Designing a binder for a Mei2-like RNA recognition motif

This site asks a binder to satisfy an exposed strand edge, with its unpaired backbone groups, while covering greasy side chains that sit close to charged ones. The target is a Mei2-like C-terminal RNA recognition motif domain-containing protein from flowering plants. All structures and binding effects here are computed and would need testing at the bench.

Target sequence: MFTHLSGFPSLQQMFHATNGRSPMVRVSTSYDATNERIRSRRHDGNSAQSENKKQFELDLDRIAKGEDSRTTLMIKNIPNKYNCKLLLAVIDENHRGTYDFIYLPIDFKNKCNVGYAFINMTDPQHIIPFYKTFNGKKWEKFNSEKVASLAYGRIQGRNALIAHFSEL

Starting binder, an 81-residue minibinder: MKIIEIWVNNDKVDEVIDKIIELFEPSEDERERLRAALDLEKDGDEREFIFFSGDDYLEFVATREGNGVFINIVDLDEEEE

A model of the two together, with the target as the first chain:
Amino acid sequence: MFTHLSGFPSLQQMFHATNGRSPMVRVSTSYDATNERIRSRRHDGNSAQSENKKQFELDLDRIAKGEDSRTTLMIKNIPNKYNCKLLLAVIDENHRGTYDFIYLPIDFKNKCNVGYAFINMTDPQHIIPFYKTFNGKKWEKFNSEKVASLAYGRIQGRNALIAHFSEL
Amino acid sequence: MKIIEIWVNNDKVDEVIDKIIELFEPSEDERERLRAALDLEKDGDEREFIFFSGDDYLEFVATREGNGVFINIVDLDEEEE
Repeated sequence: MFTHLSGFPSLQQMFHATNGRSPMVRVSTSYDATNERIRSRRHDGNSAQSENKKQFELDLDRIAKGEDSRTTLMIKNIPNKYNCKLLLAVIDENHRGTYDFIYLPIDFKNKCNVGYAFINMTDPQHIIPFYKTFNGKKWEKFNSEKVASLAYGRIQGRNALIAHFSEL
Repeated sequence: MKIIEIWVNNDKVDEVIDKIIELFEPSEDERERLRAALDLEKDGDEREFIFFSGDDYLEFVATREGNGVFINIVDLDEEEE
């Protein structure tokens, strides 16, 4: 008998009413096996990690030629005091109407953004002027020394962002 | 608990609301109130109200901004630190 089990309300119901513990045992065993497999695949990949970084780099020539159709960018190095309205105001100075989704994750504990945001452009061609405006440029508010940088997001497309933003 | 700050174009506000309903599981009446955010017409128009998610009180705020809507959800217990 684990004394620590008394903290599980539904499992306590199962022990006292239905005798269950099955969810706890099943869950622990499955997760350990899954985690080992995933780590093994990732540990093999120094080359894969280098390729993953290159995969997310913006290449303006490929965008201009229509060779990269991705539309979702990660905006990085955002000063922590920016909120989503302020970020949108900055973007709208020159890029109004070019995007259809913005998500700025907020750190629950600090009540500040986590330093990055996701934006989905309505057309890959809008990335070129967006890149020229922001990439390598200093943010103007809050006396920040941070310099914005852009990369492709791993999750691509407005529908995927809407479905999965809670996981970012 | 995460704070949600999202802007989405008008044609997908309903899908963001559907995801919020999935995440927070509000009551049927509260779901109808969340969907009222789809009726914001004038720039700056705002809807806000408090709803339950489990034992937590949350504040939903939706604001018309351009051709889309800001959607914020905050935990009221956090606002009173």

The binder's first strand pairs with the target's strand from D100 to L104, and its first helix lies against target I162, A163 and F165. Each candidate mutates the binder and is compared with the baseline, the best design so far.

The first candidate combines I to K at position 4, V to L at position 16 and E to F at position 81. Predicted affinity is far lower, and no reliable complex emerges. In the baseline, binder I4 rests on target F165 and binder V16 on target I162, while position 81 has no steady contact. A charge beside F165 may be costly, but the mutations cannot be judged separately.

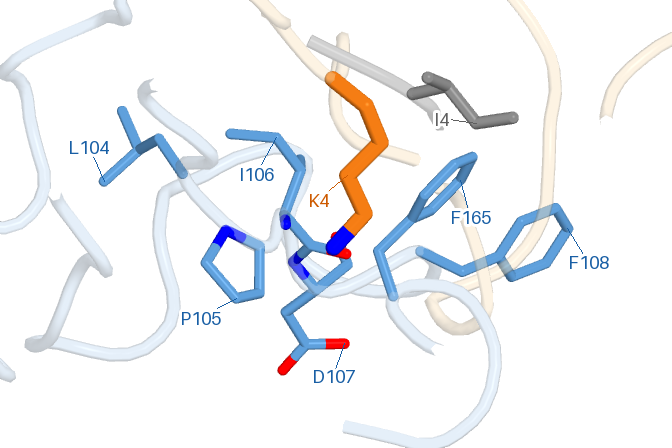
I to K at position 4, overlaid on the earlier pose near target I106 and F165, with the old side chain gray, the new orange and target residues blue. In every panel, a dashed line is a polar contact in that particular model; a bond that most other predictions lack is treated as absent in the text.

Next come V to L at position 16, R to K at position 35 and E to L at position 78. Together they are predicted to diminish binding sharply, again leaving the pose uncertain. Binder E78 had touched target F108 and K111, whereas R35 had no steady partner. Both candidates so far contain L16, so crowding against target I162 is a possible, unproven cause.

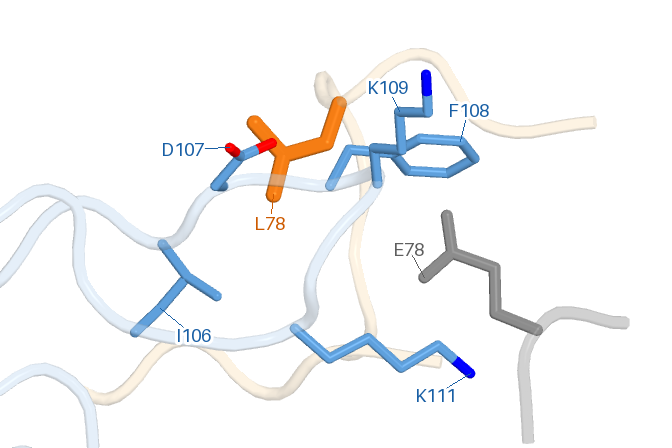
E to L at position 78, overlaid on the earlier pose near target F108 and K111.

K to Y at position 12 is predicted to boost binding greatly. The lysine, in a binder loop, lay against target R158 and I162, placing like charges together. Tyrosine instead packs on target D100 and R158 and hydrogen-bonds to the arginine. Relieved repulsion and new packing probably outweigh the loss of binder D11's salt bridge to R158. This becomes the baseline.

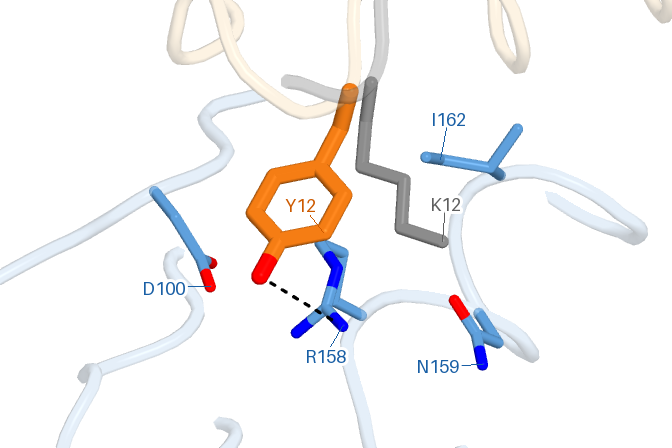
K to Y at position 12, with target D100, R158 and I162.

With E to I at position 15, predicted affinity is essentially unchanged. Either side chain reaches from the binder's first helix to target I162, so extra hydrophobicity seems to buy little. The pose shifts and binder I3 meets target F108, but the baseline stands.

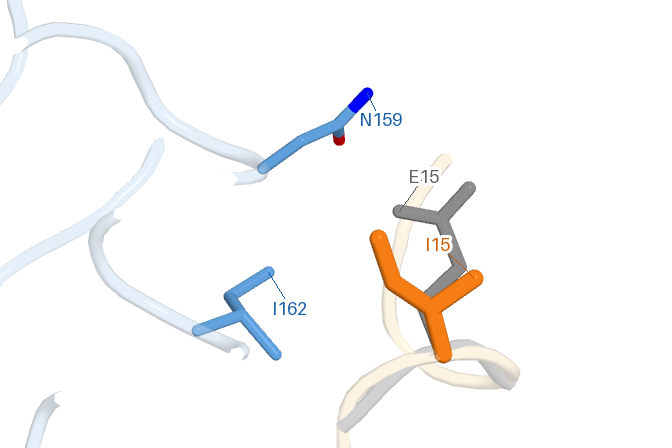
E to I at position 15 near target N159 and I162, with the old binder overlaid on the new pose.

Combining K to Q at position 19, F to R at position 52 and E to L at position 78 gives higher predicted affinity. Binder Q19 keeps the lysine's hydrogen bond to the target's A163 backbone and its packing on A163 and F165, and adds I162. A neutral side chain may suit this greasy patch. Binder position 52 makes no steady contact either way, and L78 gives up a salt bridge to target K111. Elsewhere, binder I3 moves from target I106 to F108. Credit cannot be divided, and all three mutations carry forward.

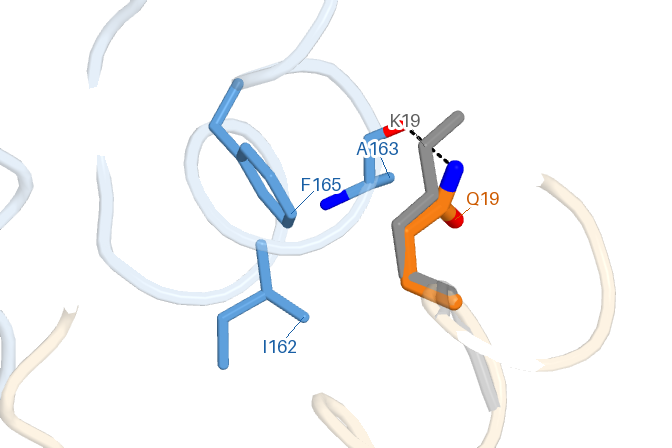
K to Q at position 19 near target I162, A163 and F165, with the old binder overlaid on the new pose.

Predicted affinity is much lower with Y to Q at position 12, F to A at position 24 and F to A at position 70. No dependable pose remains. The binder loses rings that covered target D100 and R158 (Y12), F15 (F24), and C84, K85 and L88 (F70), plausibly too much buried surface to give up at once.

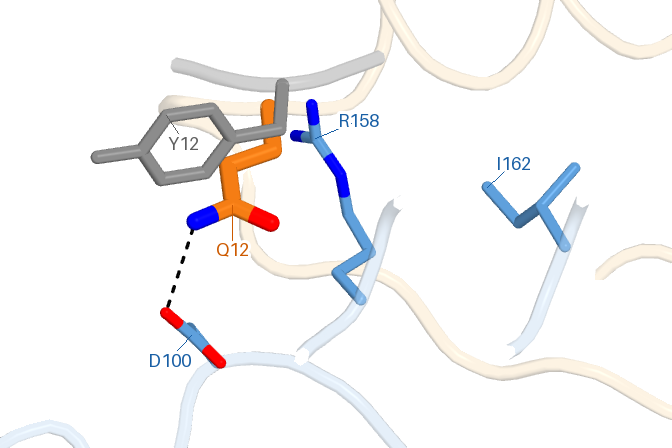
Y to Q at position 12, with target D100, R158 and I162.

K to Q at position 2, I to V at position 6 and L to V at position 23 are together predicted to diminish binding. Binder position 2 only grazes target I106 either way, and V6 still meets target F101, Y103 and F165. Binder V23, however, loses leucine's contact with F165 and merely brushes target F15 and S166. Shorter side chains probably fill this aromatic surface less well.

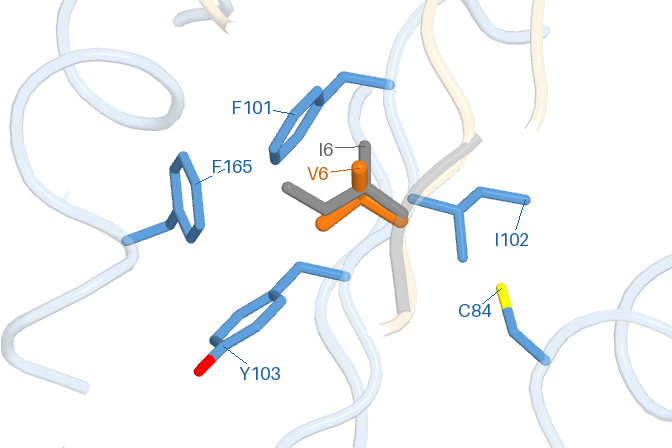
I to V at position 6, with target F101, Y103 and F165.

For I to Q at position 3, predicted affinity is far lower. The glutamine keeps contact with target F108 and adds packing and a backbone hydrogen bond with target I106. Yet the pose shifts: binder M1, I4 and I6 lose target K111, L11 and Y103 respectively, while I4 picks up Y103. These mixed changes do not clearly explain the drop.

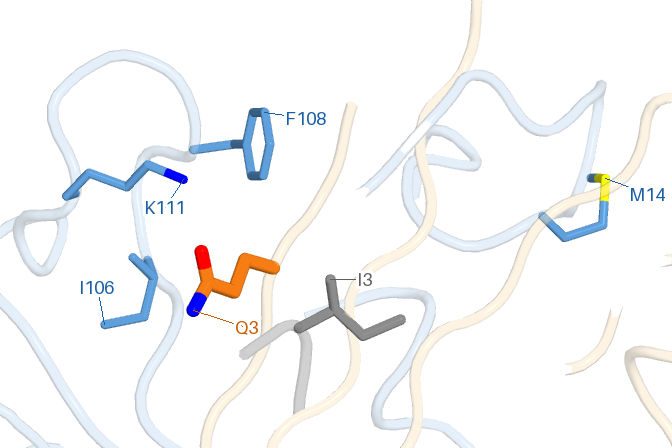
I to Q at position 3, with target I106, F108 and K111.

Another candidate carries I to Y at position 3, W to L at position 7 and Y to E at position 12. It is predicted to diminish binding severely, with no trustworthy placement. Besides changing the contact with target F108, it removes the binder's tryptophan from target L88, Y99 and D100, and could put a negative charge beside D100. Any of these might contribute.

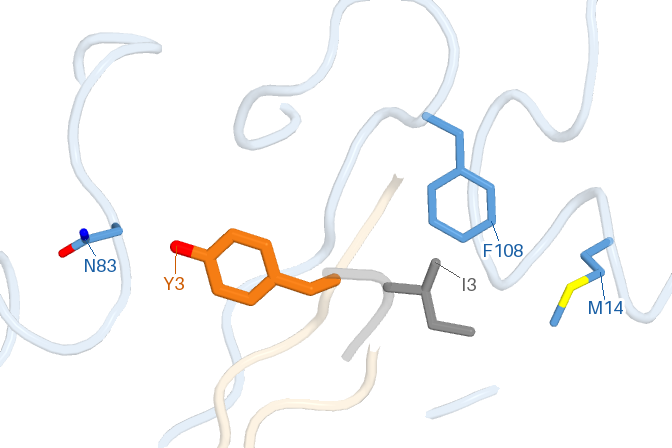
I to Y at position 3, overlaid on the earlier pose near target M14 and F108.

Y to H at position 12, E to Y at position 15 and F to L at position 70 leave predicted affinity much lower. Binder H12 still hydrogen-bonds to target R158 but misses D100, and L70 no longer reaches target L88. Binder Y15 adds target N159, while Q19 loses its A163 hydrogen bond and F165 packing. The new contact seemingly cannot offset these losses.

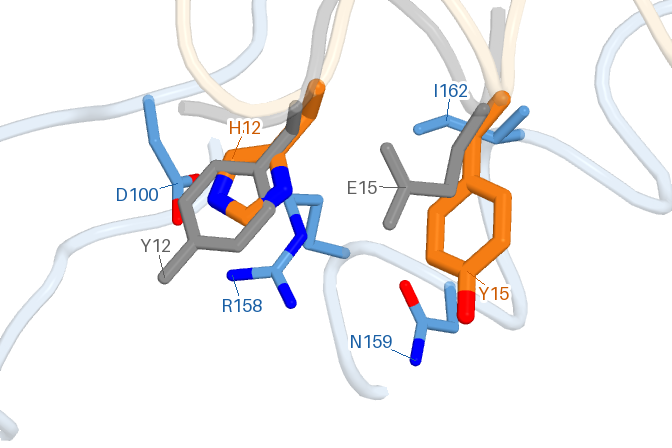
Y to H at position 12 and E to Y at position 15, with target D100, R158, N159 and I162.

With W to Y at position 7, E to R at position 15 and Q to L at position 19, predicted affinity falls steeply and the binder's placement is unresolved. Tyrosine offers target L88 and Y99 a smaller ring, arginine brings positive charge toward target I162 and nearby R158, and leucine's side chain cannot hydrogen-bond to target A163. Which matters most is unknown.

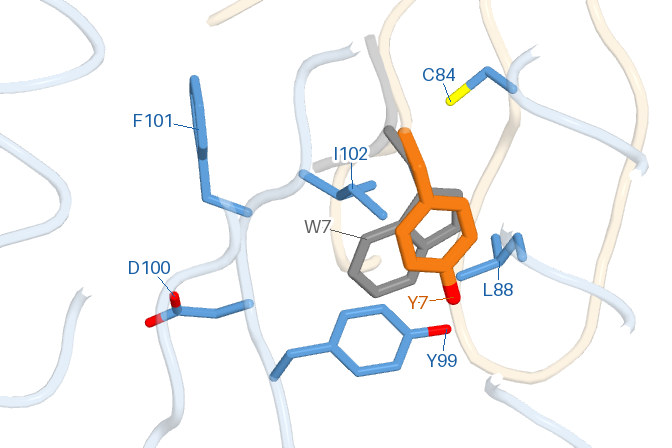
W to Y at position 7, with target L88, Y99 and D100.

D to Q at position 75 is predicted to diminish binding. Neither residue, on the binder's fourth strand, steadily touches the target. Binder I4 and F24 lose target L11 and F15, while I3 regains target I106, so the effect is presumably indirect.

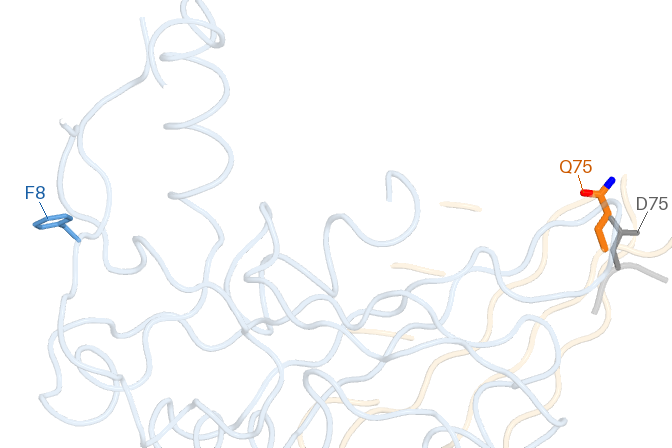
D to Q at position 75, with target F8.

F to W at position 70 makes predicted affinity far lower. The larger ring keeps target C84 and K85 but loses L88, and the binder's contacts with target L11 and F15 also disappear. Tryptophan may fit this helix surface poorly.

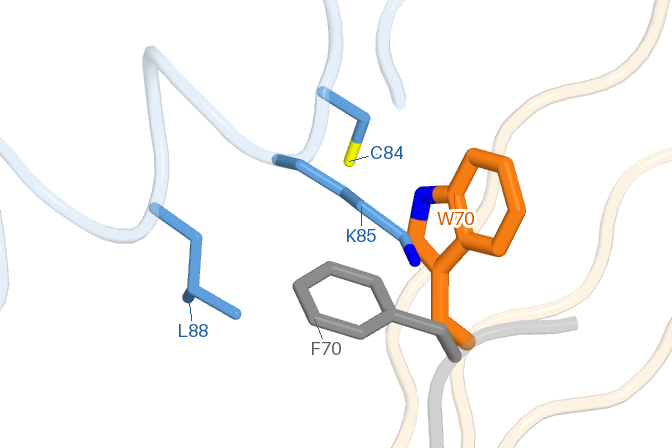
F to W at position 70, with target C84, K85 and L88.

Together, I to Q at position 3, D to L at position 77 and E to N at position 80 are predicted to boost binding. In a shifted pose, binder Q3 trades target F108 for packing and backbone pairing with I106, plus a hydrogen bond to K111. Binder K2 engages target S166 and I4 gains Y103, though Y12 loses its hydrogen bond to R158. Positions 77 and 80 have no steady contacts, yet Q3 alone fared far worse, so removing one or both acids may help indirectly. All three mutations enter the baseline.

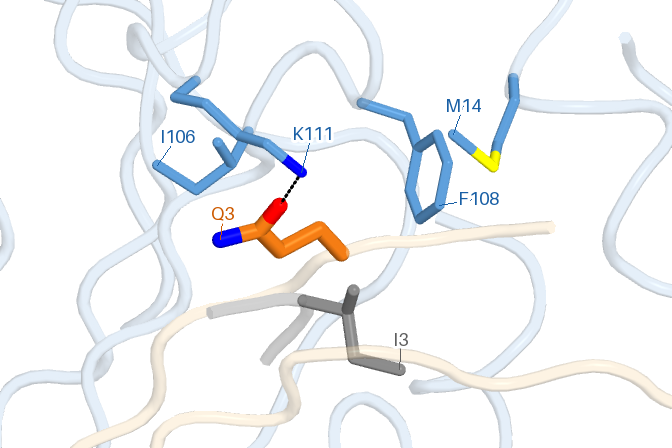
I to Q at position 3, with target I106, F108 and K111.

Predicted affinity is far lower for I to S at position 4, E to Q at position 5 and E to I at position 15. Binder Q5 and I15 keep their predecessors' contacts, but S4 retains target Y103 while losing F165, and Q3 loses its hydrogen bond to target K111. Lost hydrophobic cover on F165 is a likely contributor.

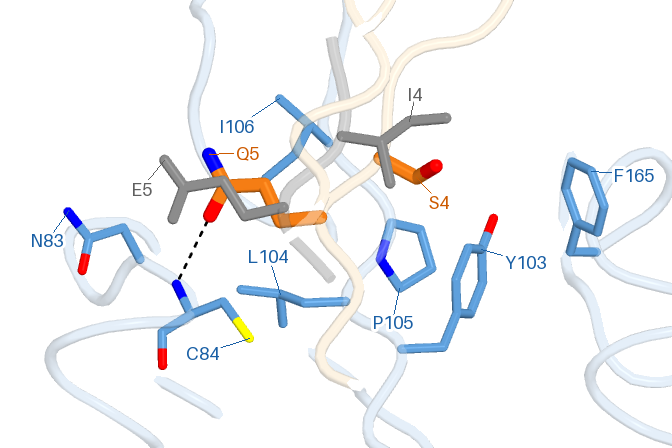
I to S at position 4 and E to Q at position 5, with target C84, Y103, I106 and F165.

The best design carries Q3, Y12, Q19, R52, L77, L78 and N80. Its modelled interface is confident, and its predicted affinity is far higher than at the start.

Final sequence: MKQIEIWVNNDYVDEVIDQIIELFEPSEDERERLRAALDLEKDGDEREFIFRSGDDYLEFVATREGNGVFINIVDLLLENE

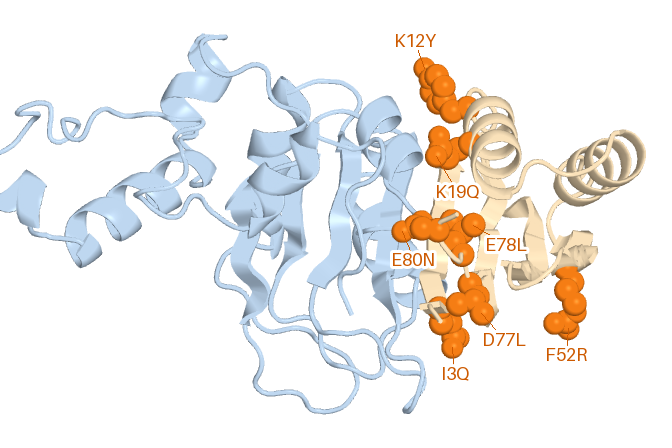
The final complex, with the target pale blue, the binder pale orange and mutated side chains as orange spheres.

The predictions favor a binder strand that pairs along the target's edge through positions 3, 5, 7 and 9. They favor substantial hydrophobic side chains at binder positions 4, 6 and 23 around target F165, and W7 against target L88 and Y99, although these were only varied in combinations. The clearest preferences are tyrosine over lysine at binder position 12, beside target D100 and R158, and phenylalanine over tryptophan at position 70, against target C84 and K85. Binder Q19 appears to suit the target's A163 backbone, position 15 accepts glutamate or isoleucine, and Q3 is favored only alongside the mutations at 77 and 80. The predictions argue against positive charge beside target R158, shrinking the side chains that cover F165, and assuming that a residue without contacts is free to change.